The target is an outer membrane protein beta-barrel domain-containing protein from Bacteroidota.

Target sequence: MKHALTALLFAITLSAFGQASVAYYPFNNLITVSTNADRAFWVDARVQTNTVFGSLSTTICPMVNVARKAQVNYYTGLGVRFNALNGIDDRDVLEGYSLHVGVRIKPLLMVPNLRVAFELAPYSRKDFKTGNLQSFLGLVYQFSKK

Starting binder, a 65-residue minibinder: DEVKELLKFMLKFAGLNIPWSIDDDDDVTVSITQFDPDDDDDDDENYPPKKLMMKILRILLDLYN

Predicted complex (target, then binder):
Amino acid sequence: MKHALTALLFAITLSAFGQASVAYYPFNNLITVSTNADRAFWVDARVQTNTVFGSLSTTICPMVNVARKAQVNYYTGLGVRFNALNGIDDRDVLEGYSLHVGVRIKPLLMVPNLRVAFELAPYSRKDFKTGNLQSFLGLVYQFSKK
Amino acid sequence: DEVKELLKFMLKFAGLNIPWSIDDDDDVTVSITQFDPDDDDDDDENYPPKKLMMKILRILLDLYN
């Protein structure tokens, strides 16, 4: 409950600047908020929805749209994953790094605020000894789109 | 067209997870799972948000036929 309220407040704050999006990725249990993803450069903030207090992970991802088309944006970016709760326990806050390559589409031109996102994102822990490659599939709502 | 092919690709590769490790002292196998990369979270049979997402993609793909 507290996490949903925090994500809502964050999304409302970004929407006040008029060019923000929110997304939900059910296969990865992520909620994200981003700056305007239609610009060449944008930033995505990702929070895991299924973590309990021992493992609240956040990822900040600067992104670049490498191809922008009428219905499709192809993007790539970098991510840094951290857990602020680790600072309470005197553990490293930084967890690892990721690369992101993905696409966001407008599947319904009559509803351009609704997007579908698909992404491949290799992740490595900061020691480069463990990690995983995941696909991300989600729904995106872009606020304040004319 | 391009959106139709992307929707097909999304349906095919949804939920992919491939963990890797160098320092795992036990038998680490590269596991390729597409239906349930998050199943380590307990009971996930027919988890409604995943099913809904796949249904939405199929409906969207049908609109492009």

The site lies on the target's strands and neighboring loops. Binder helices 1 and 2 cover a largely hydrophobic surface that includes target F27, V103, I105, F118 and L137, while binder strand 1 pairs with the target backbone from K129 to S135.

All structures and outcomes here are computed, and none has been tested by experiment. Each variant is compared with the incumbent, the best design so far. Residues belong to the binder unless marked as the target's.

## Variant 1: position 19

Problem: What does P19->E do in strand 1?

Solution: It is computed to be favorable, and becomes the incumbent. Both residues only graze target G131 and N132, while neighboring N17 moves its hydrogen bond from target N132 to Q134. Proline constrains the backbone, so removing it may let the strand settle.

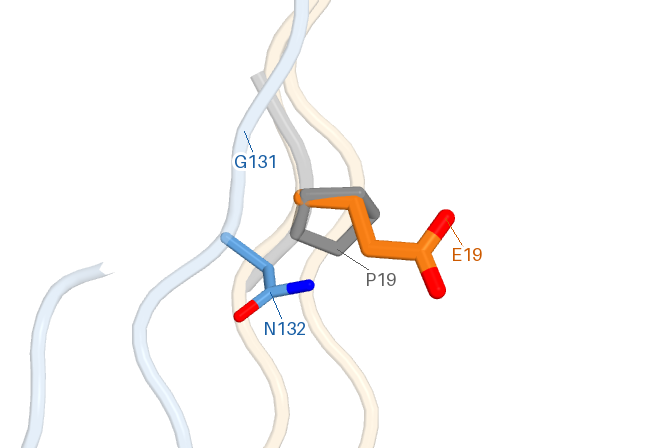
P19->E beside target G131 and N132, with the old side chain gray, the new one orange and target residues blue. Throughout, dashed lines are the polar contacts of just the one model drawn; only those that persist from model to model count as bonds in the text.

## Variant 2: positions 6, 19 and 53

Problem: How do L6->M in helix 1, E19->V in strand 1 and M53->F in helix 2 fare together?

Solution: The combination is computed to be unfavorable. M6 trades target V72 for I105, V19 remains peripheral, and F53 loses target F27. A rigid ring may fit less well than flexible methionine, but no substitution is isolated.

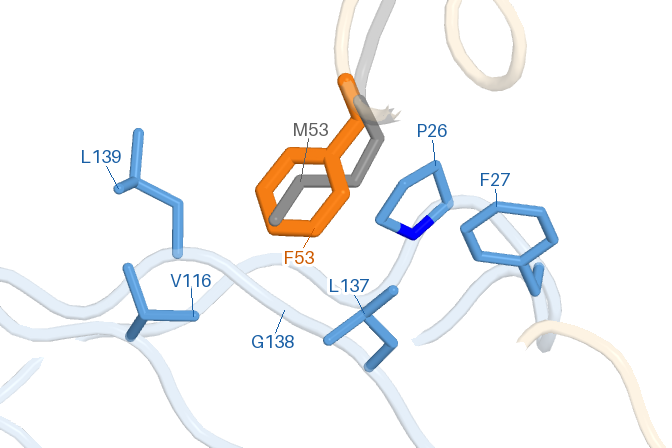
M53->F among target P26, F27, L137, G138 and L139.

## Variant 3: position 1

Problem: What follows from D1->N at the N-terminus?

Solution: The change is computed to be favorable and is carried forward. It removes a negative charge, but neither residue has a steady target contact, so the contacts do not explain the gain.

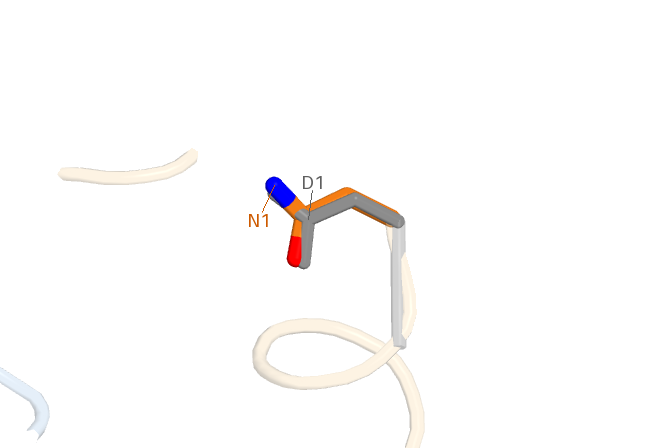
D1->N, with no target residue near enough to draw.

## Variant 4: position 57

Problem: How does L57->F in helix 2 compare?

Solution: It is computed to be about neutral, so L57 stays. Both side chains rest on target V116 and L137. Helix 1 gains some contacts and loses others, suggesting that the ring is accommodated without net benefit.

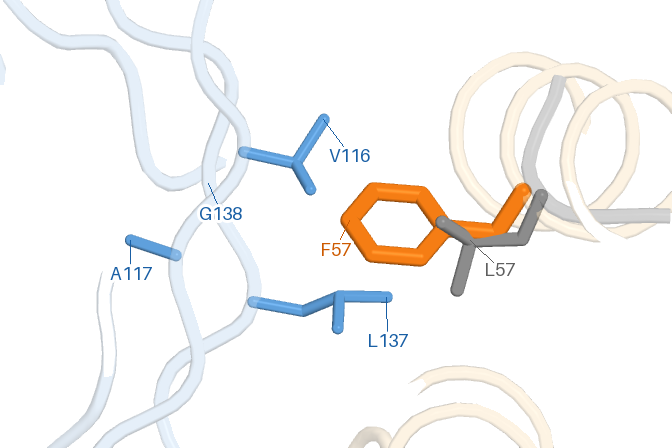
L57->F near target V116 and L137.

## Variant 5: positions 16, 18 and 22

Problem: What happens to strand 1 with L16->F, I18->L and I22->T?

Solution: The set is computed to be unfavorable. Backbone pairing survives at all three positions. F16 gains packing on target L133 as L18 loses it, and T22 adds contact with target K129. Isoleucine's beta-branched shape may suit position 18 better, though the effects cannot be separated.

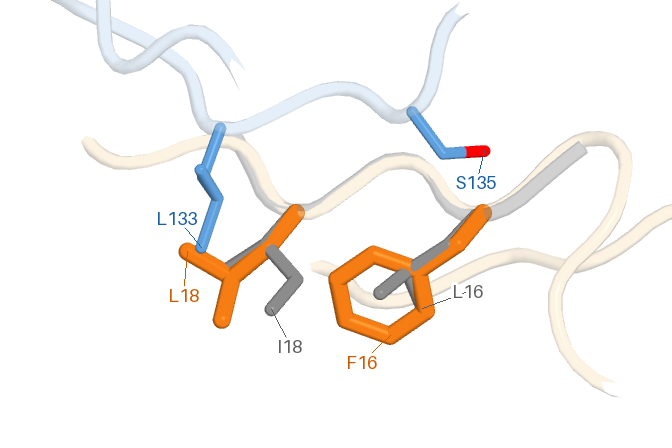
L16->F and I18->L beside target L133 and S135.

## Variant 6: positions 9, 14 and 16

Problem: What comes of F9->L in helix 1, A14->Y in the following loop and L16->F in strand 1?

Solution: Together they are computed to be unfavorable. L9 scarcely reaches target F118, where F9 offers aromatic packing. Y14 still meets target F27, and F16 keeps its backbone bonds to target S135. The lost ring contact is a plausible cost, but L16->F also appears in unfavorable variant 5.

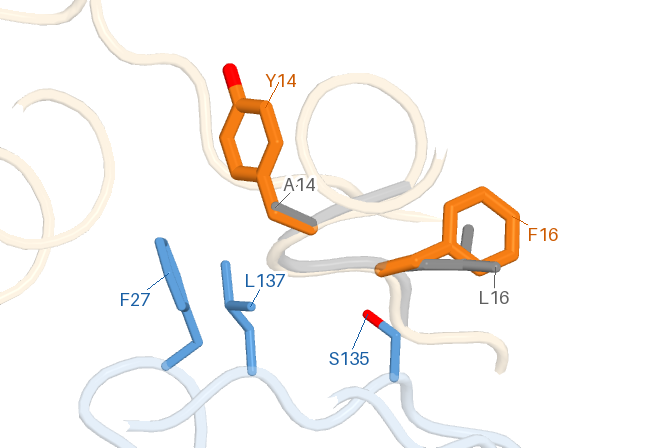
L16->F and A14->Y near target F27, S135 and L137.

## Variant 7: positions 13, 53 and 64

Problem: How does the binder respond to F13->Y in helix 1 with M53->Y and Y64->L in helix 2?

Solution: The result is computed to be strongly unfavorable. Y13 preserves the old contacts. Y53 gains hydrogen bonds to the backbone of target G138 and L139 but, like F53, loses target F27. L64 cannot make tyrosine's hydrogen bonds to target Q71 and the P107 backbone. Either loss could contribute.

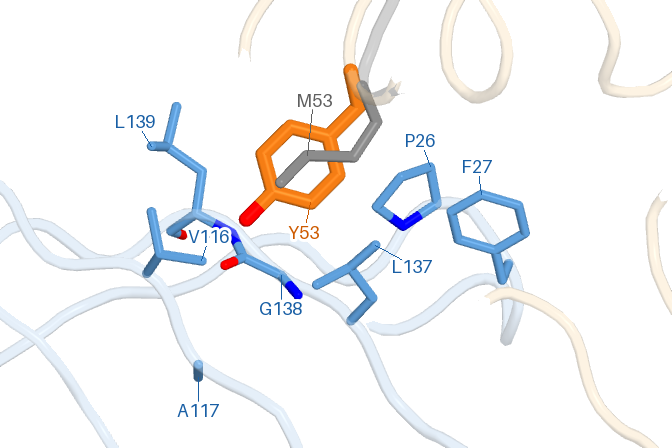
M53->Y among target P26, F27, L137, G138 and L139.

## Variant 8: position 6

Problem: What is the effect of L6->F in helix 1?

Solution: It is computed to be unfavorable. Leucine packs on target V72 and V103; phenylalanine keeps V103 and reaches Y74 and I105, but leaves V72. Since M6 also loses target V72, leucine's shape may matter more than extra reach.

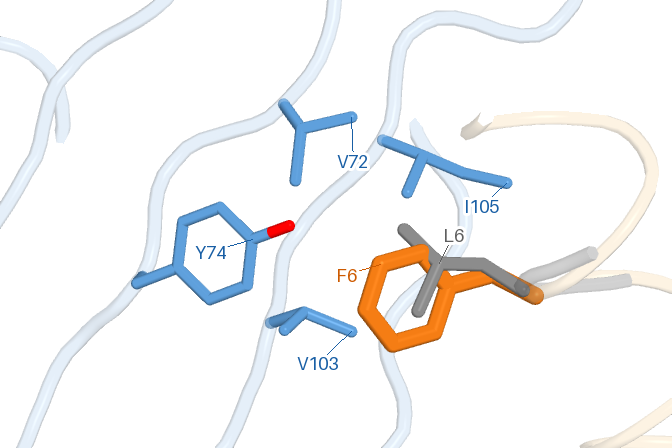
L6->F among target V72, Y74, V103 and I105.

## Variant 9: positions 10, 18 and 64

Problem: How do M10->Y in helix 1, I18->A in strand 1 and Y64->S in helix 2 perform?

Solution: This variant is computed to be strongly unfavorable. Y10 keeps methionine's partners and adds hydrogen bonds to the backbone of target V103, V116 and F118. However, A18 loses packing on target L133, and S64 loses both of tyrosine's hydrogen bonds. Shortening these two side chains may cost support, and Y10 may be a burden despite its contacts.

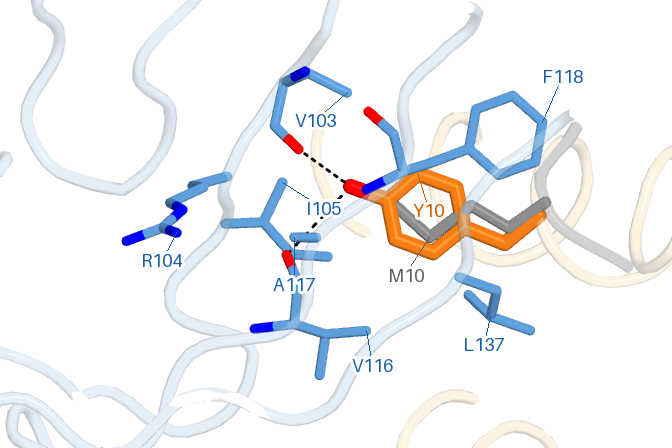
M10->Y among target V103, I105, V116, F118 and L137.

## Variant 10: positions 19, 31 and 59

Problem: What do E19->D in strand 1, S31->G in strand 2 and I59->E in helix 2 produce?

Solution: The trio is computed to be unfavorable. Position 19 stays marginal and the other two have no steady target contact, though N46 loses a hydrogen bond to target N29. Aspartate and glycine are poor strand formers, so the cost may lie in the binder's own fold.

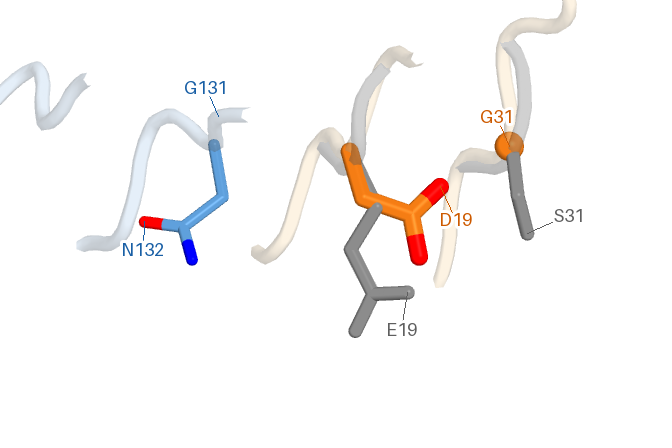
E19->D and S31->G, with target G131 and N132.

## Variant 11: position 2

Problem: What does E2->W do at the start of helix 1?

Solution: This single substitution is computed to be strongly unfavorable. E2 forms a salt bridge with target K69, hydrogen-bonds to target Y74 and packs on target V72 and Y74. Tryptophan merely brushes Y74, suggesting that a bulky ring cannot replace a slender polar side chain here.

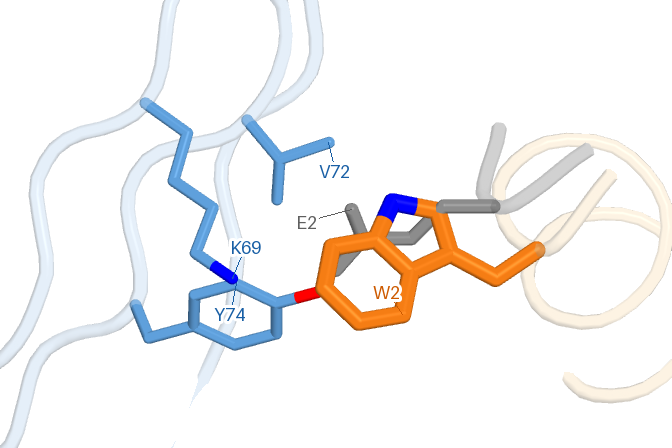
E2->W beside target K69, V72 and Y74.

## Variant 12: positions 18, 21 and 22

Problem: Where do I18->G, S21->N and I22->E leave strand 1?

Solution: The outcome is computed to be strongly unfavorable. G18 loses packing on target L133, N21 loosens from target T130, and E22 adds packing on target K129. Further along, F13 and G15 lose hydrogen bonds to target S135. Glycine's flexibility may unsettle the segment, though it is not tested alone.

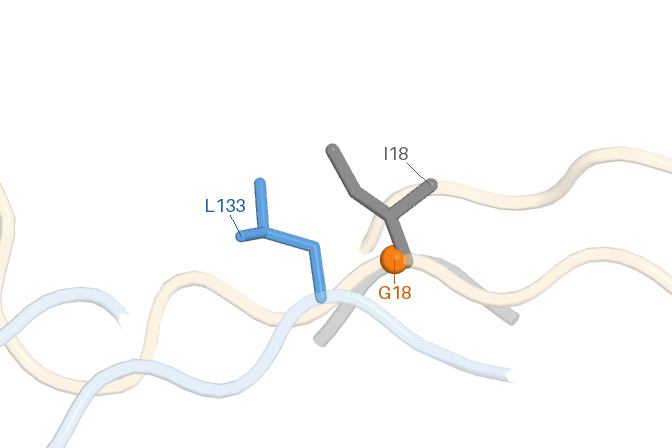
I18->G beside target L133.

## Variant 13: positions 33, 48 and 49

Problem: What results from T33->S in strand 2 with P48->E and P49->D at the start of helix 2?

Solution: The group is computed to be favorable, and all three enter the incumbent. P49 hardly meets the target, whereas D49 packs on and hydrogen-bonds to target Y24. N46 gains a bond to the target P26 backbone. S33 and E48 have no steady target contact. The new bonds may help, as may acidic residues at a helix N-terminus, but the credit cannot be divided.

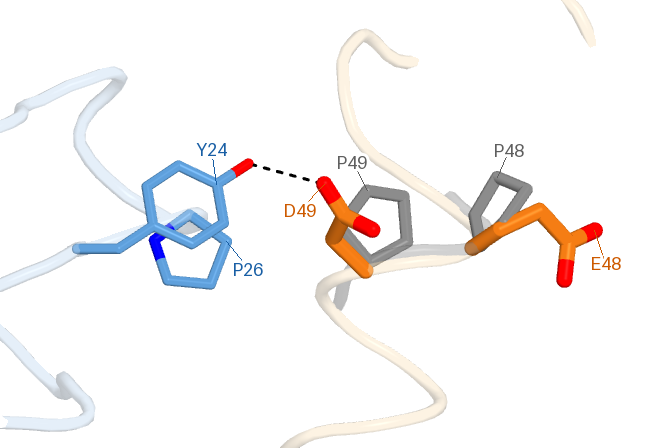
P49->D and P48->E near target Y24 and P26.

## Variant 14: position 39

Problem: How does D39->A in a loop fare?

Solution: It is computed to make little difference, and D39 stays. Neither residue steadily contacts the target, and the loss of S21's packing on target T130 has no evident cost.

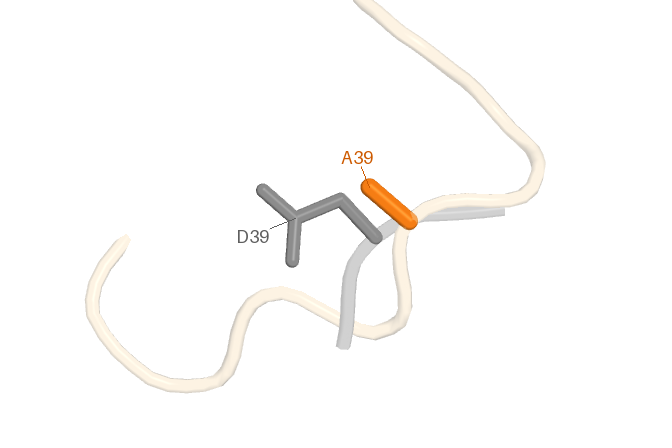
D39->A, with no target residue close enough to show.

## Variant 15: positions 2, 22 and 54

Problem: What follows from E2->Q in helix 1, I22->P in strand 1 and M54->L in helix 2?

Solution: They are computed to be roughly neutral and are not kept. Q2 loses the salt bridge and target V72 but retains its hydrogen bond to target Y74. P22, lacking an amide hydrogen, loses backbone pairing with target K129, while L54 still packs on target F27. Unless effects cancel, the salt bridge alone probably does not explain the large cost of E2->W.

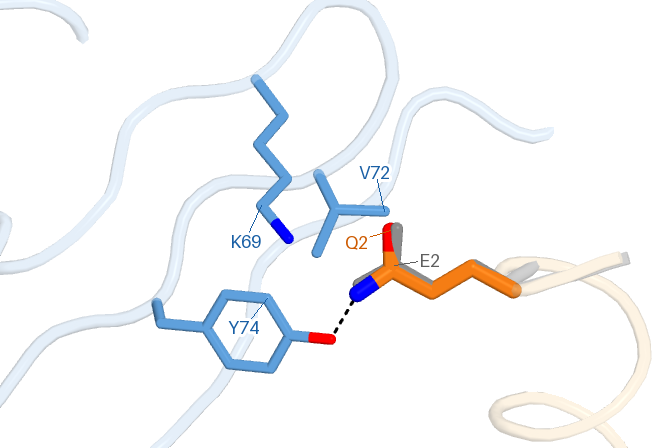
E2->Q beside target K69, V72 and Y74.

## Variant 16: positions 10, 46 and 60

Problem: How do M10->Y in helix 1, N46->A in a loop and L60->M in helix 2 combine?

Solution: Their joint effect is computed to be strongly unfavorable. Y10 again bonds to the target backbone, A46 loses hydrogen bonds to target P26 and N29, and M60 trades target L108 for V116. Both variants containing Y10 fall sharply, hinting at crowding, but both also lose hydrogen bonds elsewhere.

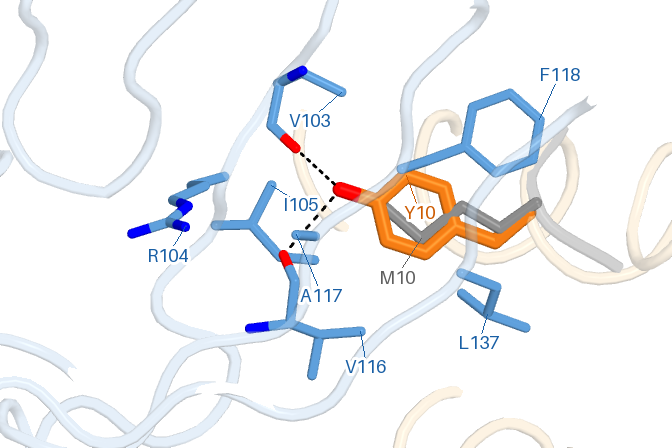
M10->Y surrounded by target V103, I105, V116, F118 and L137.

## Variant 17: position 3

Problem: What does V3->I change in helix 1?

Solution: The substitution is computed to be about neutral, so V3 stays. Isoleucine keeps target Q71 and reaches target V72 and I105, while F13 loses packing on target F118. These changes may offset each other.

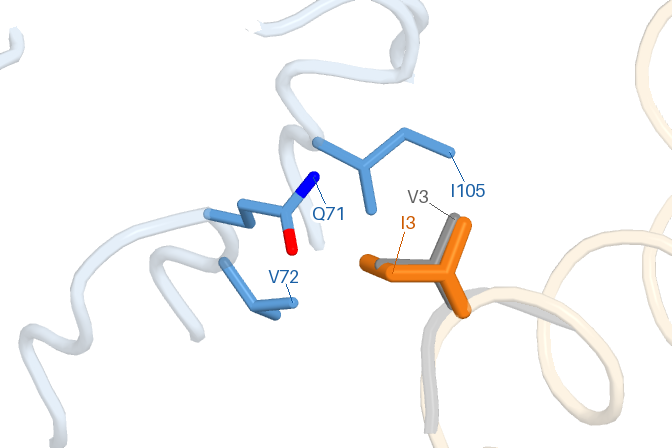
V3->I near target Q71, V72 and I105.

## Variant 18: position 26

Problem: What is the effect of D26->G in strand 2?

Solution: It is computed to leave the design essentially level and is not adopted. Neither residue has a steady target contact, and this position appears to tolerate glycine.

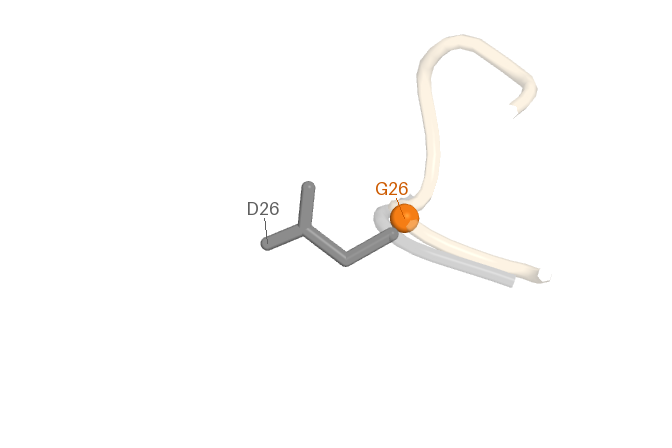
D26->G, with no target residue within drawing distance.

## The resulting design

The best design is variant 13, carrying D1->N, P19->E, T33->S, P48->E and P49->D. It is computed to be far more favorable than the start, with a confidently predicted interface.

Final sequence: NEVKELLKFMLKFAGLNIEWSIDDDDDVTVSISQFDPDDDDDDDENYEDKKLMMKILRILLDLYN

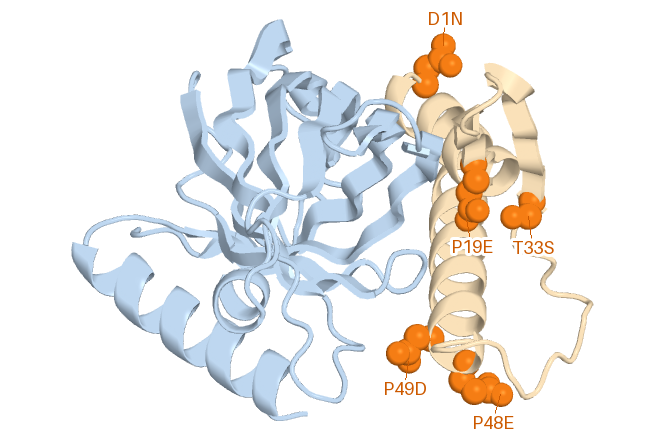
The final complex, with the target pale blue, the binder pale orange and side chains that differ from the start as orange spheres.

## What this target wants

The predictions favor keeping the hydrophobic face: leucine at 6 against target V72 and V103, phenylalanine at 9 against target F118, and flexible methionines at 10 and 53 against target L137 and its neighbors. Along strand 1, they favor backbone pairing, isoleucine at 18 against target L133, and glutamate over proline at 19. W20 spans the target's F128 to G131 segment, but its replacement is untested.

Around the edge, the predictions favor hydrogen-bonding side chains: glutamate, or perhaps glutamine, at 2 for target Y74, N46 for target P26 and N29, D49 for target Y24, and Y64 for target Q71 and P107.

The clearest substitutions to avoid are tryptophan at 2 and phenylalanine at 6. Rings at 10, 16 or 53, small residues at 18 and loss of Y64 are also suspect, though seen only in combinations. Added contacts alone do not make a better predicted binder.